Designing a nanobody against an ASCH domain protein

How can a binder pay for stripping water from a surface that is partly oily and partly polar? That is the problem at this site on an ASCH domain-containing protein from Parachlamydia acanthamoebae, where a strand and a neighbouring helix mix aromatic rings with acidic side chains and a histidine.

The target sequence: MLDINVEDQFFKLIKQGKKTVEGRLAKSKFLNLAPGDCLRINNQLIVFVQRVDCYPFFRDMLFHEGLKNVLPGCASLDEGENIYYRFYSREDEKKFGVIAVKLKLE

The starting nanobody: QVQLVETGGGLVQAGGSLRLSCATSGFTFSRTDMGWYRQAPGKERELVASIQADGRAIYADSVKGRFTISRDNAKNTISLEMNSLKPDDTAVYYCNIVAIRFRGLDNWGQGTQVTVSS

Computed backbone of the complex, before any changes:
């Protein structure tokens, strides 16, 4: 079981089933995630990994996974991209790439 | 090894049409999501259309209604039909795998130049 922390705003959206994809840099503990694995989010919610996909950039992930599925309430790809750059540098994005984790509640 | 070969670019007047083609090899094409990217001089490469293995397509707002991505799993090809071309569509166009498990996307082909004159 992998433990992750998610900002409260996005954590609420995961619990509501509105945010179904979690995006991260493709490094460290995320590289070994596989379908069927469990995530514990904020020490509170257990979800299952439905699938895992990699992208070169966050913008590509937001495009292909769907902005609504990754960042519900976000108005544009530009806004969504800027949200991720508050947490990650462009240099790290280029170095590691991006991993999208499709979440399944229950 | 993954190989991607783009063809079909050229010089066309605004309002014109082109059809790009991408021949692929070295991976299980029928299970792979694919995309068309473009890169104008001095700009970052951007994804403009993608197509899932099952045929579902997604388009950037800037090309929606004008571009159509399609795939042929029997020939391991994807295509981009571009209509109502604008000068802003001028770029080198590349195809590539969009989403892959744990592999970087550094299998870029040479691309195909599309130039739209006013």
């Amino acid at each position: 079981m992998l433990d992750i922390n998610v900002e409260d705003q996005f954590f609420k959206l995961i619990k509501q089933g509105k945010k179904t994809v979690e995006g991260r840099l493709a490094k460290s503990k995320f590289l070994n995630l596989a379908p069927g694995d469990c995530l514990r989010i904020n020490n509170q919610l257990i979800v299952f990994v439905q699938r895992v996909d990699c992208y070169p950039f966050f913008r590509d992930m937001l495009f292909h996974e769907g902005l609504k599925n990754v960042l519900p309430g976000c108005a544009s790809l530009d806004e969504g991209e800027n949200i991720y750059y508050r947490f990650y540098s462009r240099e790290d994005e280029k170095k590691f790439g991006v991993i999208a984790v499709k979440l399944k509640l229950e | 090894q993954v190989q991607l070969v783009e063809t079909g670019g050229g010089l066309v007047q605004a309002g014109g049409s082109l059809r790009l083609s991408c021949a692929t090899s070295g991976f299980t094409f029928s299970r792979t999501d694919m995309g068309w990217y473009r890169q104008a001089p001095g700009k970052e490469r951007e994804l403009v259309a993608s197509i899932q293995a099952d045929g579902r397509a997604i388009y950037a707002d800037s090309v929606k209604g004008r571009f159509t991505i399609s795939r042929d799993n029997a020939k391991n090809t994807i295509s981009l039909e571009m209509n109502s071309l604008k000068p802003d569509d001028t770029a080198v166009y590349y195809c590539n795998i969009v989403a892959i498990r744990f592999r970087g996307l550094d299998n870029w082909g040479q691309g195909t130049q599309v130039t739209v004159s006013s």

All structures and binding outcomes here are computed, not measured. Residues are numbered sequentially along each chain, without an antibody numbering scheme. Each step is compared with the baseline, the best design so far.

1. Do the binder replacements Asp33 to Asn in CDR1 and Phe102 to Leu in CDR3 improve or worsen binding? They are predicted to worsen it greatly. In the baseline, Asp33 hydrogen-bonds to the target's His64 and rests against it, while Phe102 only grazes the target's Cys54. The variant has no reliable docked arrangement. Losing the charge beside the histidine is a plausible cause, though the replacements are not separated.

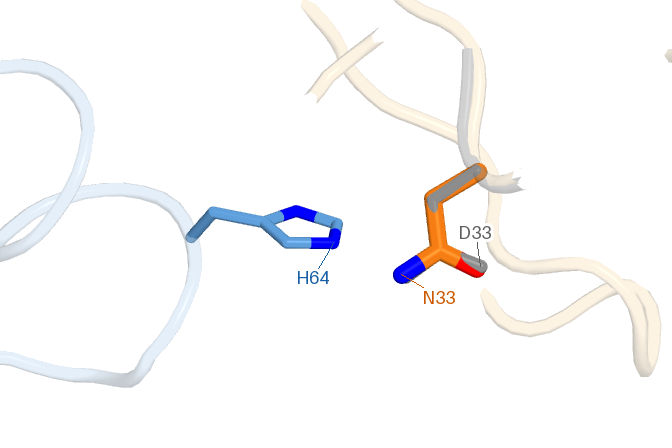
Asp33 to Asn, overlaid on the baseline pose near His64, with the old side chain gray, the new one orange and target residues blue. In every panel, a dashed line is a polar contact in that particular model; only those that persist from model to model count as bonds in the text.

2. Do Ser50 to Thr and Ile58 to Lys, both in the binder's CDR2, raise, lower or preserve binding? They roughly preserve predicted binding, so the baseline stands. Threonine keeps serine's hydroxyl and its hydrogen bond to the target's His64, and also touches Phe63. Lys58 still lies against Phe63 but trades isoleucine's packing on His64 for a hydrogen bond to its backbone. Elsewhere, the binder's Arg103 meets the target's Cys54, yet these changes bring no net gain.

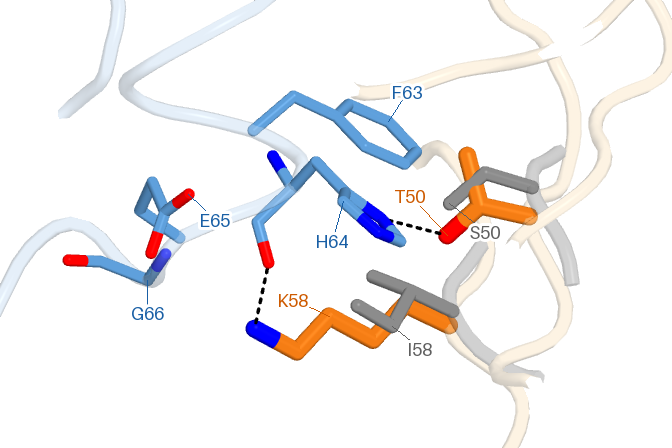
Ser50 to Thr and Ile58 to Lys, with target Phe63 and His64.

3. Is complex formation favoured or disfavoured by Ser50 to Phe with Phe102 to His in the binder? It is strongly disfavoured in the prediction, and no dependable pose emerges. Phenylalanine puts a large ring where a small hydroxyl bonds to the target's His64, which probably crowds the site. Phe102 has only a glancing contact with the target's Cys54, but its replacement may contribute too.

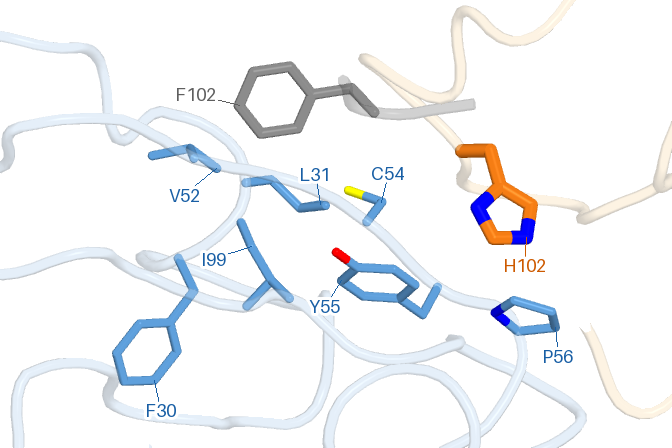
Phe102 to His, with target residues including Val52, Cys54 and Tyr55.

4. Would the binder's Ile58 to Leu, with Arg101 to Lys in CDR3, count as affinity maturation? No, predicted affinity stays about flat, and neither is kept. Leucine covers the target's Phe63 and His64 as isoleucine does. Whereas Arg101 merely brushes the target's Cys54, Lys101 forms a salt bridge with Asp53. An exposed ion pair competes with water, which may explain why it buys so little.

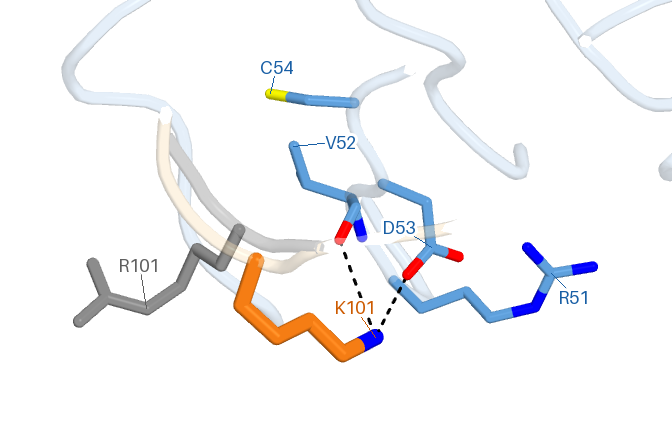
Arg101 to Lys, with the target stretch from Arg51 to Cys54.

5. Does the binder's Ser50 to Gly improve or worsen binding? It worsens predicted binding sharply, leaving no credible pose. Glycine removes the side chain that bonds to and nestles against the target's His64, and it also loosens the backbone. Since threonine is tolerated in step 2, we can infer that this position wants a small side chain bearing a hydroxyl.

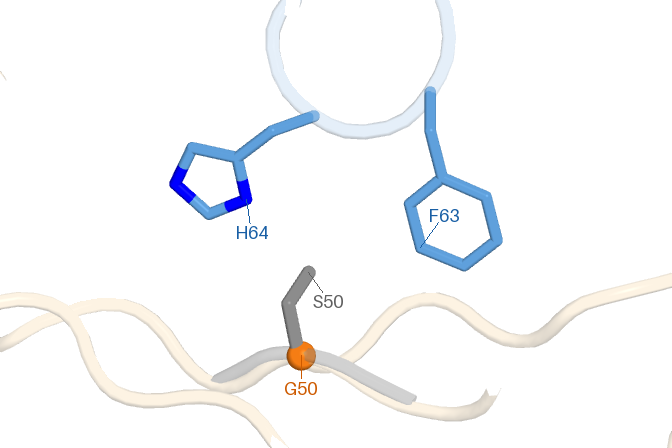
Ser50 to Gly, overlaid on the baseline pose beside target Phe63 and His64.

6. Does Val98 to Ile, in the binder's CDR3, raise, lower or preserve binding? It lowers predicted binding. Both side chains sit against the target's Tyr55 and His64, so the contacts alone do not explain the loss. Perhaps valine already fills the space, and an extra carbon pushes the partners apart.

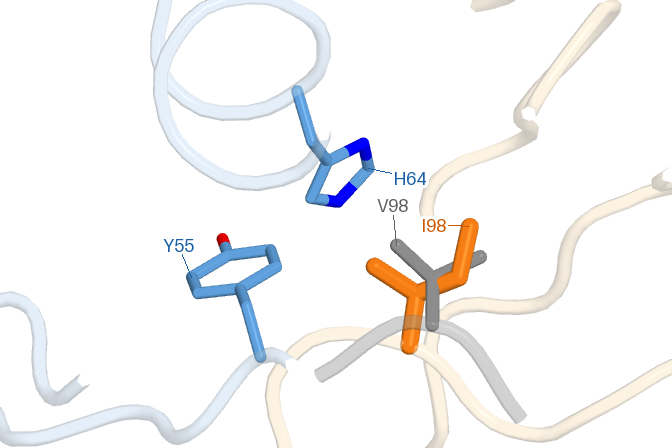
Val98 to Ile, with target Tyr55 and His64.

7. Is the complex favoured by the binder's Ile58 to Leu together with Ala99 to Arg in CDR3? It is heavily disfavoured, as modelled, with no trustworthy pose. Ala99 tucks against the target's Asp53 and Tyr55, and Ile58 against Phe63 and His64. Leu58 is tolerated in step 4, so suspicion falls on arginine, which may be too long to fit despite the attractive acid nearby.

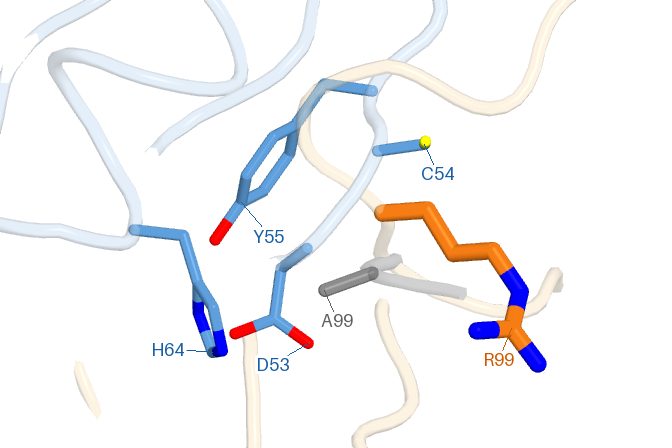
Ala99 to Arg, overlaid on the baseline pose near target Asp53, Tyr55 and His64.

8. Do Arg101 to Lys and Leu105 to Phe, both in the binder's CDR3, mature affinity? Yes, predicted affinity rises, and both enter the baseline. Lys101 exchanges arginine's faint touch on the target's Cys54 for a salt bridge to Asp53 and a hydrogen bond to the backbone of Val52. Leu105 lies against the target's Pro56, but Phe105 holds no steady contact, and the binder's framework Leu47 leaves the target's Asp60. The salt bridge also appears in step 4 without benefit, so we cannot simply credit it. Phe105 might help by shaping the loop.

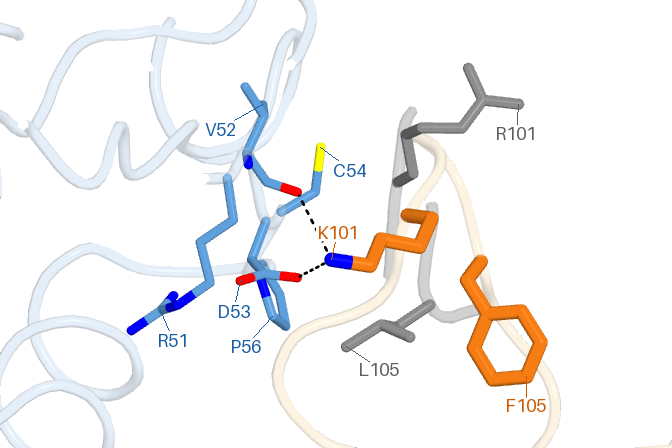
Arg101 to Lys and Leu105 to Phe, with target Val52, Asp53 and Pro56.

9. Do the binder's Ile58 to Val and Ala99 to Tyr improve or worsen binding? They are expected to worsen it severely, and the model finds no convincing arrangement. Valine offers less surface to the target's Phe63 and His64, while tyrosine brings a ring where only a methyl meets Asp53 and Tyr55. Crowding at position 99 would agree with step 7, although neither step isolates it.

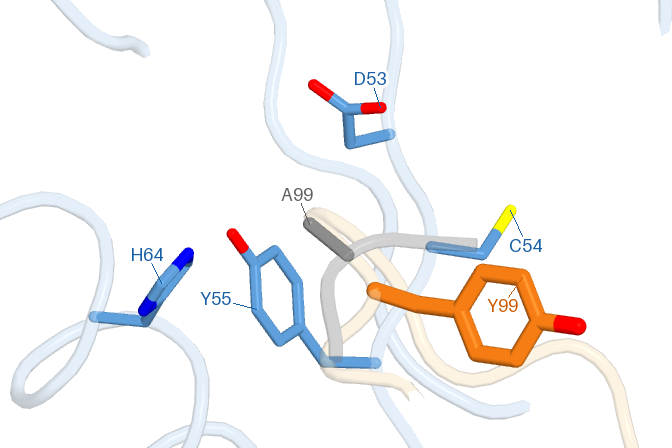
Ala99 to Tyr, overlaid on the baseline pose near target Asp53, Tyr55 and His64.

10. Do Gln52 to Lys and Tyr59 to Val, in the binder's CDR2, raise, lower or preserve binding? They raise predicted binding, and both are carried forward. Before and after, position 52 just skims the target's His64, and position 59 its Phe63. These contacts do not account for the gain, and we cannot say which replacement supplies it.

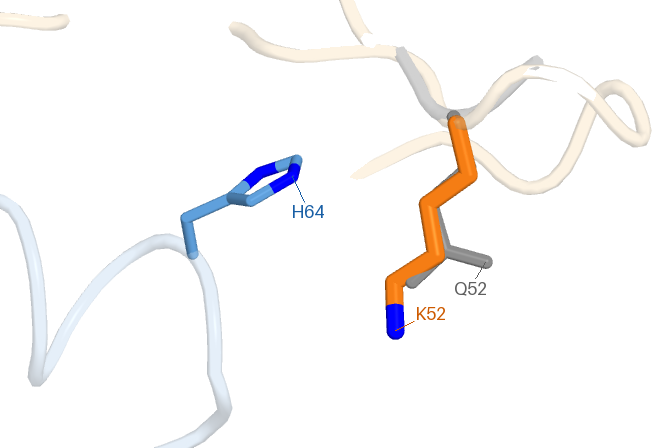
Gln52 to Lys, with target His64.

11. Is complex formation favoured or disfavoured by the binder's Ser50 to Asn and Ile58 to Leu? The prediction strongly disfavours it, yielding no secure pose. Leu58 can maintain the packing on the target's Phe63 and His64, as step 4 shows, making Asn50 the likelier cause. An amide can hydrogen-bond, but it is larger than serine's hydroxyl and may meet His64 at an unsuitable angle.

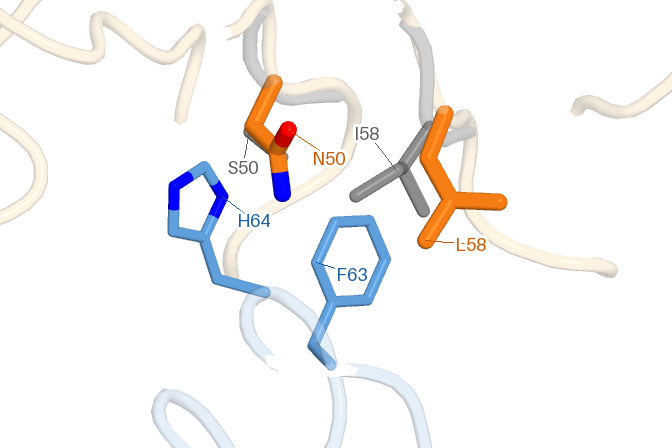
Ser50 to Asn and Ile58 to Leu, overlaid on the baseline pose beside target Phe63 and His64.

12. Would Asp33 to Ser with Lys101 to Pro mature the binder's affinity? No, predicted affinity erodes badly, and the docking becomes uncertain. Serine is shorter than the aspartate that bonds to the target's His64, and it is uncharged. Proline cannot keep lysine's salt bridge to the target's Asp53, and it constrains the backbone next to the binder's Ile100, which pairs with the target strand. Either could be responsible.

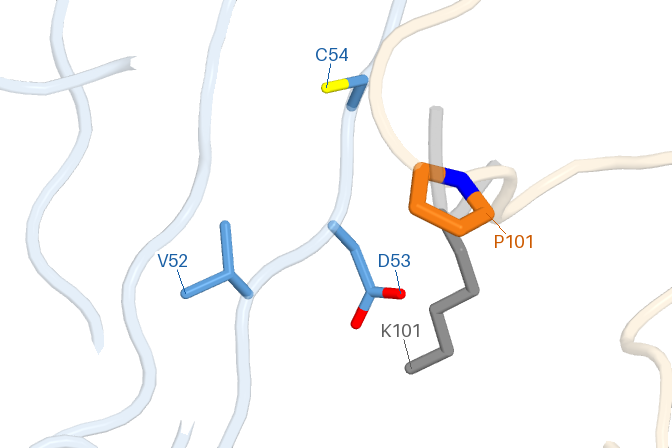
Lys101 to Pro, overlaid on the baseline pose along target Val52, Asp53 and Cys54.

13. Do Val98 to Gln and Ile100 to Leu, in the binder's CDR3, improve or worsen binding? They make computed binding much worse, with no reliable pose. Glutamine brings a longer, polar group to valine's place against the target's Tyr55 and His64. Ile100 bonds backbone to backbone with the target's Cys54, which leucine could also do in principle. That points toward Gln98, without proving it.

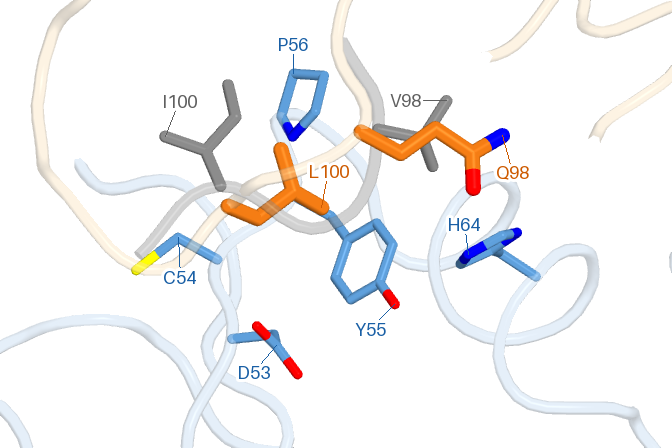
Val98 to Gln and Ile100 to Leu, overlaid on the baseline pose near target Cys54, Tyr55 and His64.

14. Does the binder's Val98 to Tyr raise, lower or preserve binding? It lowers predicted binding steeply, and no believable complex results. We might imagine the ring stacking with the target's Tyr55 or His64, both of which valine touches. But isoleucine, glutamine and tyrosine are all larger than valine and all appear in weaker predictions, suggesting a tight limit on size.

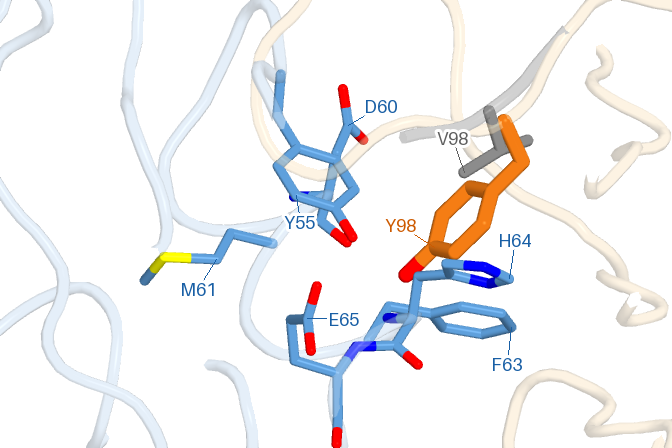
Val98 to Tyr, overlaid on the baseline pose among target Tyr55, Asp60, Phe63 and His64.

15. Is the complex favoured or disfavoured by the binder's Ala99 to Val? It is favoured in the model, and Val99 joins the baseline. Like alanine, valine meets the target's Asp53 and Tyr55. Now the binder's Ile100 also settles against the target's Cys54 and Tyr55, and its Lys52 against His64. A compact, branched residue suits an extended backbone and may seat the loop more snugly. The gain comes even though the binder's Lys101 loses its salt bridge to the target's Asp53, and its Arg103 a contact with Ala26.

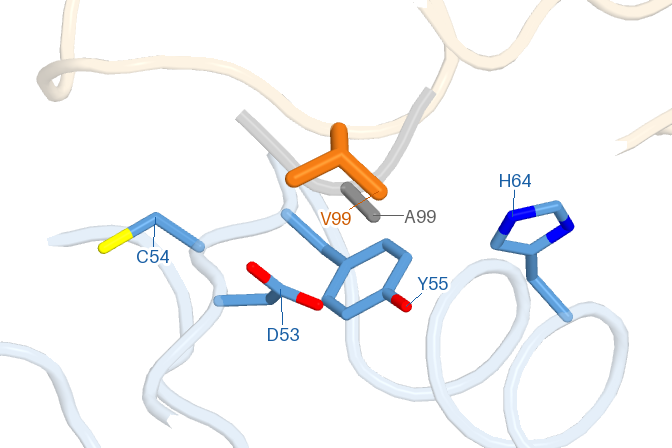
Ala99 to Val, with target Asp53, Cys54, Tyr55 and His64.

16. Are the binder's Asp33 to Leu and Lys52 to Thr affinity-maturing changes? No, expected affinity drops drastically, and the pose is unresolved. Both original residues lie against the target's His64. Leucine's side chain cannot supply aspartate's hydrogen bond, and threonine has less reach than lysine, so the pair probably undermines that contact from both sides.

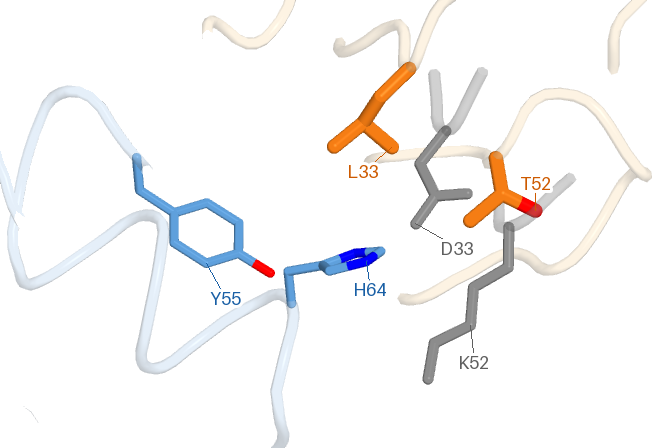
Asp33 to Leu and Lys52 to Thr, with target Tyr55 and His64.

17. Does the binder's Asp33 to Glu improve or worsen binding? It worsens predicted binding greatly, giving no dependable pose. Glutamate keeps the charge but carries it one carbon farther out. With the asparagine, serine and leucine variants in mind, we can infer that the bond to the target's His64 needs aspartate's length, and probably its charge too.

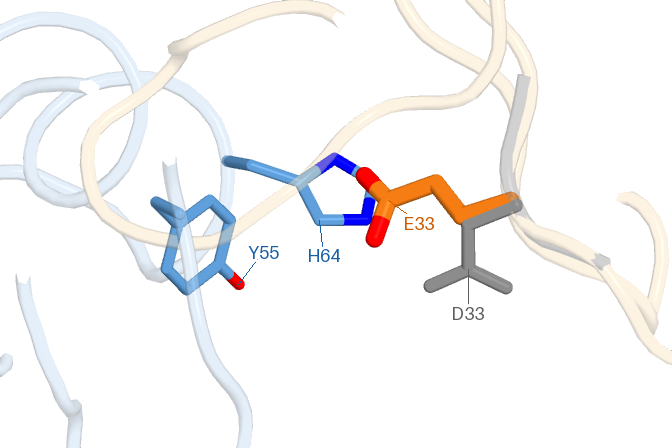
Asp33 to Glu, overlaid on the baseline pose near target Tyr55 and His64.

The best design is therefore the baseline from step 15, carrying Lys52, Val59, Val99, Lys101 and Phe105. It is predicted to bind far better than the start, with a confidently modelled interface.

Its sequence: QVQLVETGGGLVQAGGSLRLSCATSGFTFSRTDMGWYRQAPGKERELVASIKADGRAIVADSVKGRFTISRDNAKNTISLEMNSLKPDDTAVYYCNIVVIKFRGFDNWGQGTQVTVSS

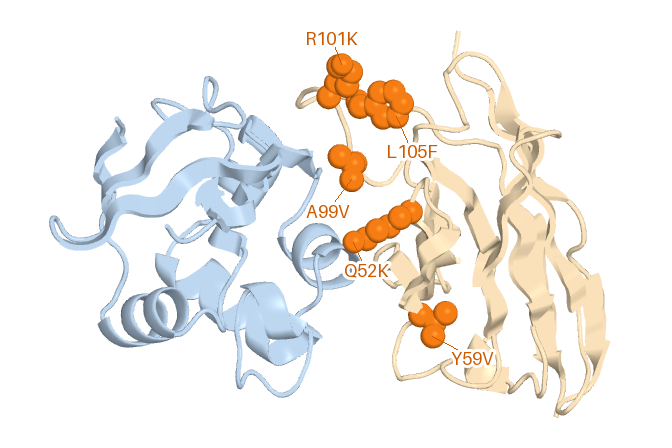
The final complex, with the target pale blue, the binder pale orange and side chains that differ from the start as orange spheres.

So what does this target want? The predictions favour surrounding its His64 with precisely sized binder residues: aspartate at 33 and a small hydroxyl at 50 for hydrogen bonds, and valine at 98, which also meets the target's Tyr55. The binder's Leu47 and position 58 cover the target's Phe63, and 58 appears to accept isoleucine, leucine or lysine.

Along the target strand, the predictions favour a compact valine at binder position 99, with Ile100 pairing to the backbone of the target's Cys54. The binder's Arg103 reaches the backbone of the target's Lys94 and Lys95, though no step tests it. The pairs Lys52 with Val59 and Lys101 with Phe105 are worth keeping, even if their individual roles are unclear.

The predictions argue against replacing the binder's Asp33, dropping the hydroxyl at 50, enlarging 98, or putting long or aromatic side chains at 99. Close fit appears to matter more here than added bulk or a salt bridge.